The target is an archaeal ACT domain-containing protein, or possibly a single domain of one. Its binding site spans strand and helix, with a hydrophobic patch bordered by mostly acidic side chains.

Target sequence: MGMVESYRATIEWVGPAKLGTILLSAASRPGCSANLIETGGEVRLIVTIEDESIQSLRDTVDDLMVALADIEENDQ

The binder is a nanobody, with this starting sequence: QLQLQESGPGLVKPSETLSLTCTVSGGSINLSFYYWGWIRQPPGKGLEWIGHISSAEGTEYNPSLENRVTISVDTSKNQFSLKLSSVTAADTAVYYCARGRRRNSLLEHRGQGTLVTVSS

The two are predicted to dock like this:
Amino acid sequence: MGMVESYRATIEWVGPAKLGTILLSAASRPGCSANLIETGGEVRLIVTIEDESIQSLRDTVDDLMVALADIEENDQ
Amino acid sequence: QLQLQESGPGLVKPSETLSLTCTVSGGSINLSFYYWGWIRQPPGKGLEWIGHISSAEGTEYNPSLENRVTISVDTSKNQFSLKLSSVTAADTAVYYCARGRRRNSLLEHRGQGTLVTVSS
């Protein structure tokens, strides 16, 4: 059995569908898998990030969190 | 407007557990793109990061404190908390809860702070 480790993080968000679509587009980056799911009049964004390097994973998560937060704040 | 307010006992006995709650209004902790955490400032010293929680990576703690600290979230009350066990006089400080945009910064939005004195 191989011991190739892949580290994973998941970012979740719930809100209006229009904003969710913008966030989905921003989260569509190399190494990331992003999906929207309808949840009772809102949408849930799920972004999965996988990387062989824990440090690279953390950097990607940091960059995504900043970018997505900026989009959410600017939508106001 | 986002507001954070610390609450909890201002006096804790040595060897006991310091317990604080941060109540957040004007924003949601759950499923947000931010880091929520705790900082403290001992008398006459600089700010010390204690730890934070985010939806992406869960909890991360200052290595010097990690065996004594727990940060948790109550999403139904939009609150997060700090528990610091086995306190000594060295844990006397003004404690702040805060929101940060990056895992290593909680200075964007802070509460007013609450002094916790460990009586010895």

Residues are numbered sequentially along each chain, without an antibody numbering scheme. All structures and binding changes are computed rather than measured, and reflect how a predictive model rates each variant's interface. Each design is built on, and compared with, the best so far, called the reference.

## Design 1: F33Q and Y35N

In the binder's CDR1, Phe33 nestles among target residues Ile11, Trp13, Leu23, Met65, Leu68, Ala69 and Glu72. Nearby Tyr35 hydrogen-bonds to the target's Asp62 and rests against Met65. With glutamine and asparagine in their places, the design is predicted to bind worse. No reliable pose emerges. Small amides probably cover the hydrophobic patch poorly, although the two effects cannot be separated.

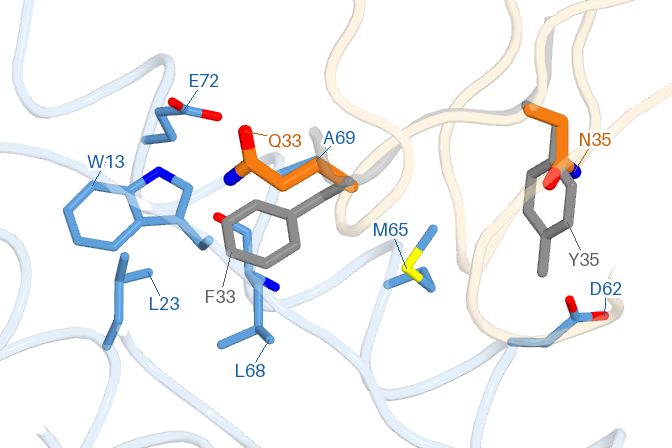
F33Q and Y35N laid onto the reference pose near target Trp13, Asp62 and Met65, with old side chains gray, new ones orange and target residues blue. Each close-up shows one of several predicted models, with close polar atoms joined by dashes; the description keeps to bonds found in a majority of the models.

## Design 2: F33M

Methionine replaces the binder's Phe33 ring in the hydrophobic patch. The predicted effect is negative, and the binder's placement is uncertain. Hydrophobicity alone seems insufficient, perhaps because a flexible chain lacks the ring's broad, rigid face.

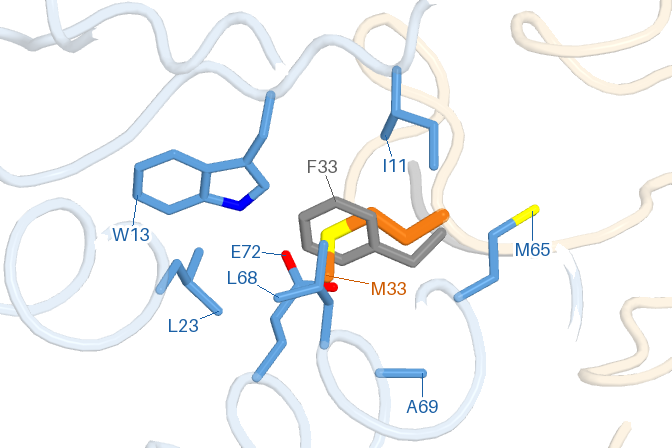
F33M among target Ile11, Trp13, Leu23 and Leu68.

## Design 3: F33V

The same ring, which reaches the target's Trp13 and Leu23, gives way to valine. Predicted binding is far worse. There is no dependable pose to inspect, but a short, branched side chain probably cannot span the patch.

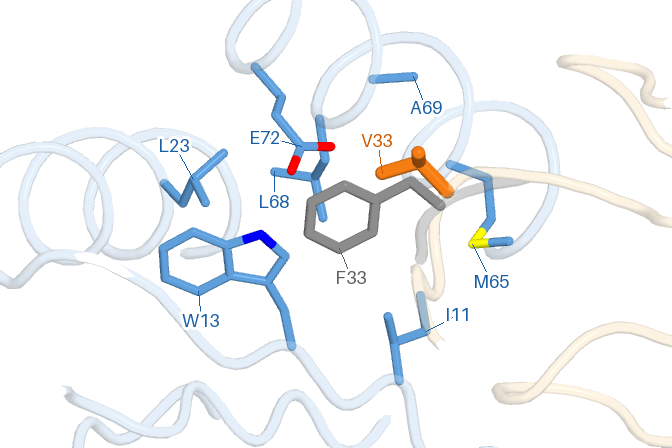
F33V laid onto the reference pose beside target Trp13, Leu23 and Leu68.

## Design 4: L31D

Leu31 of CDR1, which lies against the target's Trp13 and Val14, becomes aspartate. This design is predicted to bind worse, and its pose is unresolved. A carboxylate is plausibly costly beside nonpolar groups on an already acidic target. The starting design remains the reference.

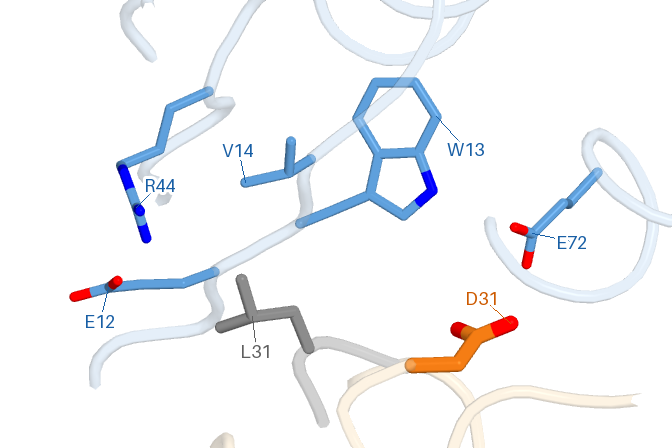
L31D laid onto the reference pose near target Glu12, Trp13 and Val14.

## Design 5: E57F and L107F

Glu57 in CDR2 only grazes the target's Arg58 and Val61, while Leu107 in CDR3 makes no lasting contact. Both become phenylalanine. The predicted effect is positive, and both substitutions enter the reference.

Phe57 packs against target Ala9, Arg58 and Val61, whereas Phe107 still has no steady partner. A ring suits these small nonpolar residues and the aliphatic stem of arginine. That offers a plausible explanation, though neither substitution is tested alone.

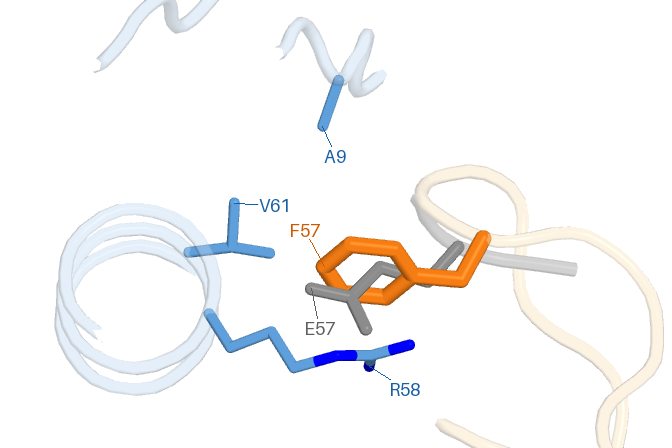
E57F beside target Ala9, Arg58 and Val61.

## Design 6: Y34K and R101Y

The binder's Tyr34 touches target Ala69 and hydrogen-bonds to Glu73, while Arg101 in CDR3 forms salt bridges with target Asp70 and Glu73. Changed to lysine and tyrosine respectively, they give a design predicted to bind far worse, with no trustworthy pose. Tyrosine cannot replace arginine's charge pairing, and lysine may not reproduce the ring's packing, so either loss could be responsible.

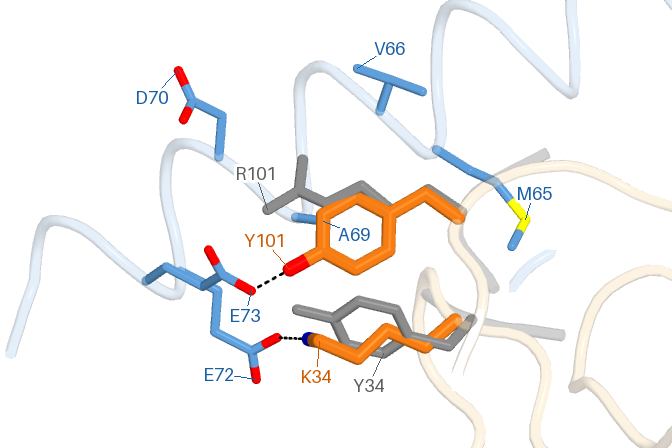
Y34K and R101Y near target Ala69, Asp70 and Glu73.

## Design 7: R102G

Arg102 in CDR3 pairs with the target's Asp63 and leans on Val66. Glycine removes that side chain entirely. The design is predicted to bind better and becomes the reference.

Gly102 merely brushes target Asp62, while the binder's Asn30 gains a hydrogen bond to target Glu72. The local contacts do not explain the improvement. Glycine may let the loop settle more comfortably, and an apparent salt bridge need not be a net benefit.

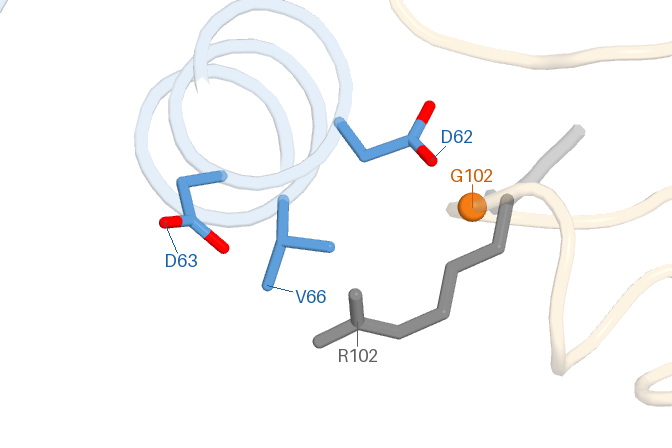
R102G near target Asp62, Asp63 and Val66.

## Design 8: F33V

Valine now replaces Phe33 in the updated reference, where the ring contacts target Ile11, Trp13, Leu23, Leu68, Ala69 and Glu72. The predicted effect is strongly negative.

Val33 retains Trp13, Leu68 and Ala69 but no longer reaches the others. Elsewhere in CDR1, Leu31 gains contacts along the target strand, while Asn30 and Ser32 lose their hydrogen bonds to target Glu72 and the Glu12 backbone. An underfilled patch appears to disturb the surrounding loop.

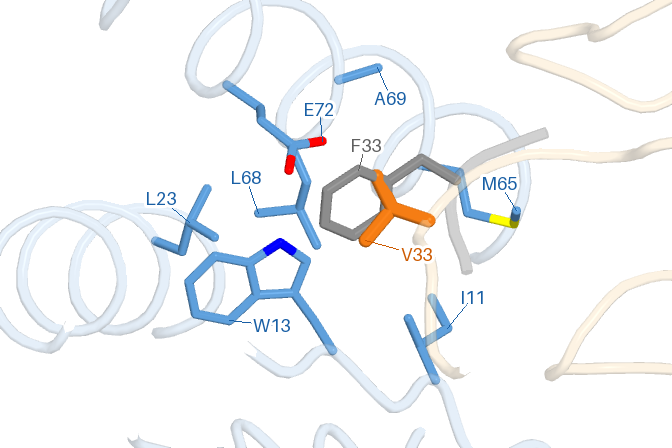
F33V among target Trp13, Leu23, Leu68 and Ala69.

## Design 9: E108S

Glu108 in CDR3, which has no stable contact with the target, becomes serine. Predicted binding is essentially unchanged, and the reference stands. Serine finds no partner either, consistent with a position outside the interface.

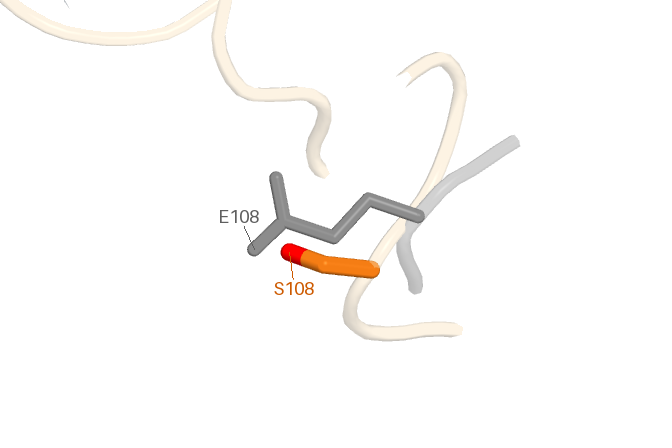
E108S, with no target residue near enough to be drawn.

## Design 10: S55Y and E108S

Ser55 in CDR2, lightly touching target Thr10, becomes tyrosine, and the noncontacting Glu108 again becomes serine. The pair is predicted to bind better, and both are carried forward.

Tyr55 lies along the target's Thr10, Ile11 and Glu12 and hydrogen-bonds to Glu12. Since E108S alone makes little difference, the gain likely comes from tyrosine, whose ring can cover the strand while its hydroxyl serves a polar partner.

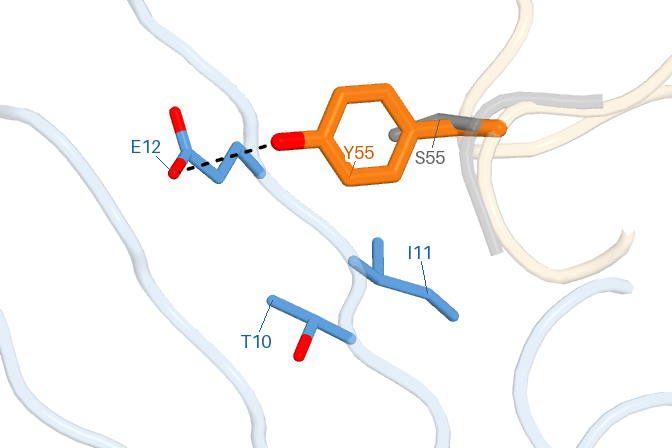
S55Y beside target Thr10, Ile11 and Glu12.

## Design 11: Y55S and F57G

The binder's Tyr55 covers the target strand from Thr10 to Glu12, and its Phe57 meets target Arg58 and Val61. Substituting serine and glycine has a large negative predicted effect.

Neither new residue holds a contact. In CDR1, Asn30, Ser32 and Tyr35 lose their former hydrogen bonds, while Leu31 and Ser32 engage target Glu72. The CDR2 rings may therefore help to position the whole binder.

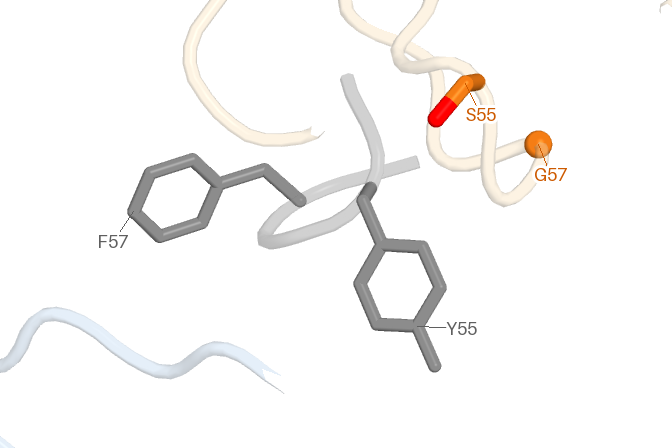
Y55S and F57G, with the old binder laid onto the new pose and no target residue near enough to be drawn.

## Design 12: Y55S and F57D

Serine again replaces the strand-covering Tyr55, while Phe57, next to target Arg58 and Val61, becomes aspartate. The design is predicted to bind worse.

Ser55 only skims target Thr10, and Asp57 scarcely reaches Arg58, forming no salt bridge. The same CDR1 hydrogen bonds disappear. The penalty is milder than with glycine at position 57, perhaps because glycine also loosens the backbone.

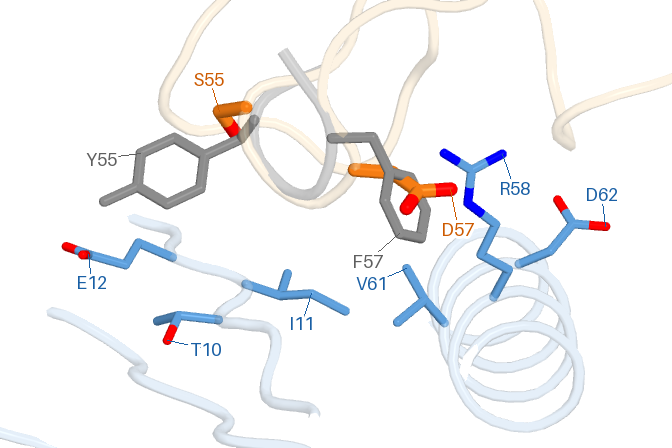
Y55S and F57D near target Thr10, Glu12, Arg58 and Val61.

## Design 13: Y35H

Histidine replaces the binder's Tyr35, which hydrogen-bonds to target Asp62 and packs against both Asp62 and Met65. Predicted binding falls sharply.

His35 keeps only the Met65 contact, and Arg103 in CDR3 also loses its salt bridge to Asp62. The shorter ring probably cannot reach this carboxylate, unsettling the polar network around it.

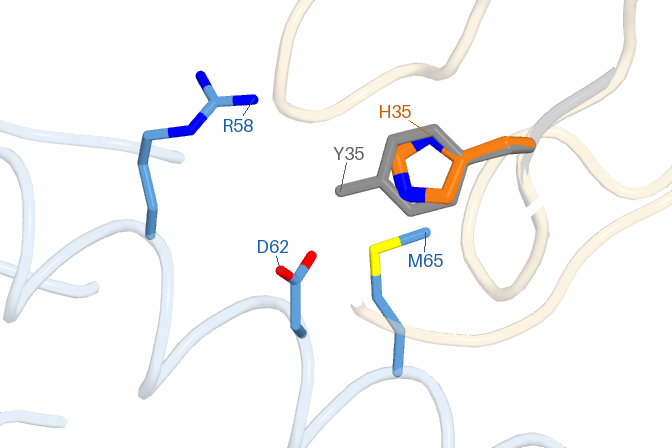
Y35H near target Arg58, Asp62 and Met65.

## Design 14: F57L and R101S

The binder's Phe57 rests on target Arg58 and Val61. Its Arg101 bridges target Asp70 and Glu73 and hydrogen-bonds to the Val66 backbone. With leucine and serine respectively, the design is predicted to bind far worse.

Leu57 keeps the ring's partners, but Ser101 makes only glancing contact with target Val66 and Ala69, and CDR1 contacts shift. Lost charge pairing is a likely cause, although a contribution from F57L cannot be excluded.

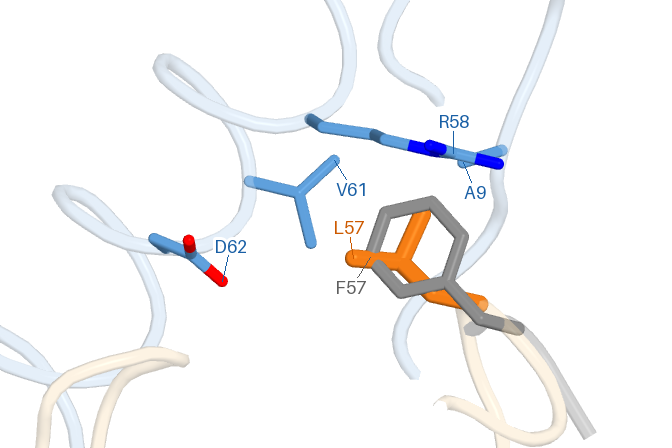
F57L beside target Ala9, Arg58 and Val61.

## Design 15: F33W and S54T

The binder's Phe33, seated in the hydrophobic patch, becomes tryptophan. Ser54 in CDR2, just within reach of target Met65, becomes threonine. The predicted effect is negative.

Trp33 keeps the patch contacts, adds target Ile11 and hydrogen-bonds to Glu72. Thr54 remains marginal, and the binder's Arg103 loses its packing against Asp62. These contacts do not readily explain the decline, though added bulk at either position might strain the fit.

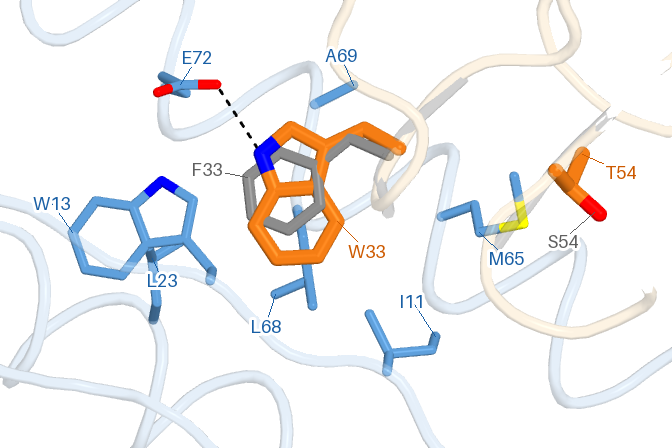
F33W and S54T near target Trp13, Leu23, Met65 and Glu72.

## Design 16: Y35R

Arginine replaces the binder's Tyr35, the partner of target Asp62 and Met65. The predicted effect is about neutral, so the reference keeps tyrosine.

Arg35 forms a salt bridge with Asp62, but gives up the Met65 packing and approaches the target's positive Arg58. These effects may cancel. The contrast with histidine suggests that reaching Asp62 matters more here than having a ring.

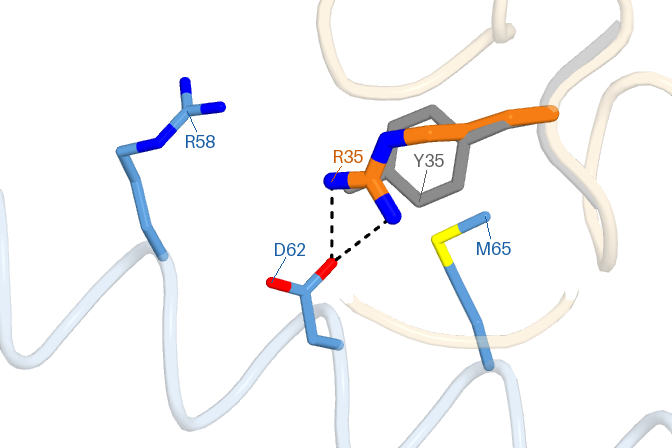
Y35R near target Arg58, Asp62 and Met65.

## What the target favors

The best overall is design 10, which carries S55Y, E57F, R102G, L107F and E108S. It has a confidently modelled interface and is predicted to bind far better than the starting nanobody.

Final sequence: QLQLQESGPGLVKPSETLSLTCTVSGGSINLSFYYWGWIRQPPGKGLEWIGHISYAFGTEYNPSLENRVTISVDTSKNQFSLKLSSVTAADTAVYYCARGRGRNSLFSHRGQGTLVTVSS

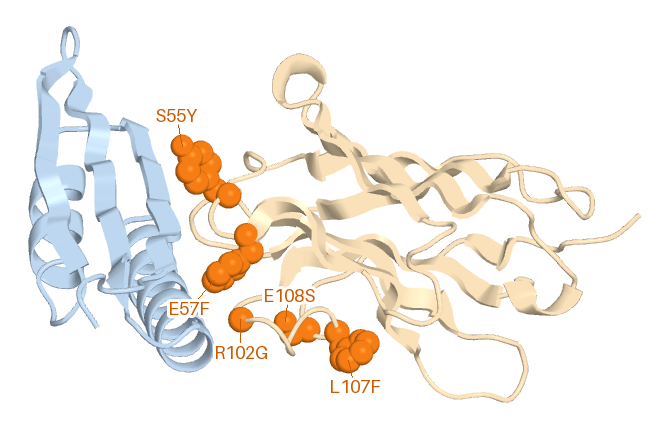
The final complex, with the target pale blue, the binder pale orange and side chains that differ from the start as orange spheres.

The predictions favor aromatic packing surrounded by partners for the target's acids. Binder position 33 does best with phenylalanine against target Trp13, Leu23, Leu68 and Ala69. In CDR2, the preferred combination is Tyr55 along the target strand and Phe57 over Arg58 and Val61. Position 35 appears to need a hydrogen-bond donor long enough to reach target Asp62, such as tyrosine or arginine.

Along the acidic helix, the best model places the binder's Tyr34 and Arg99 at Glu73, Arg101 at Asp70 and Glu73, and Arg103 at Asp59 and Asp62. Positive charge is not favored everywhere, since glycine outperforms arginine at position 102.

The predictions argue against a smaller or more flexible residue at position 33, aspartate at 31 and histidine at 35. They also disfavor removing both CDR2 rings, either tested pair that removes Arg101, and enlarging positions 33 and 54 together.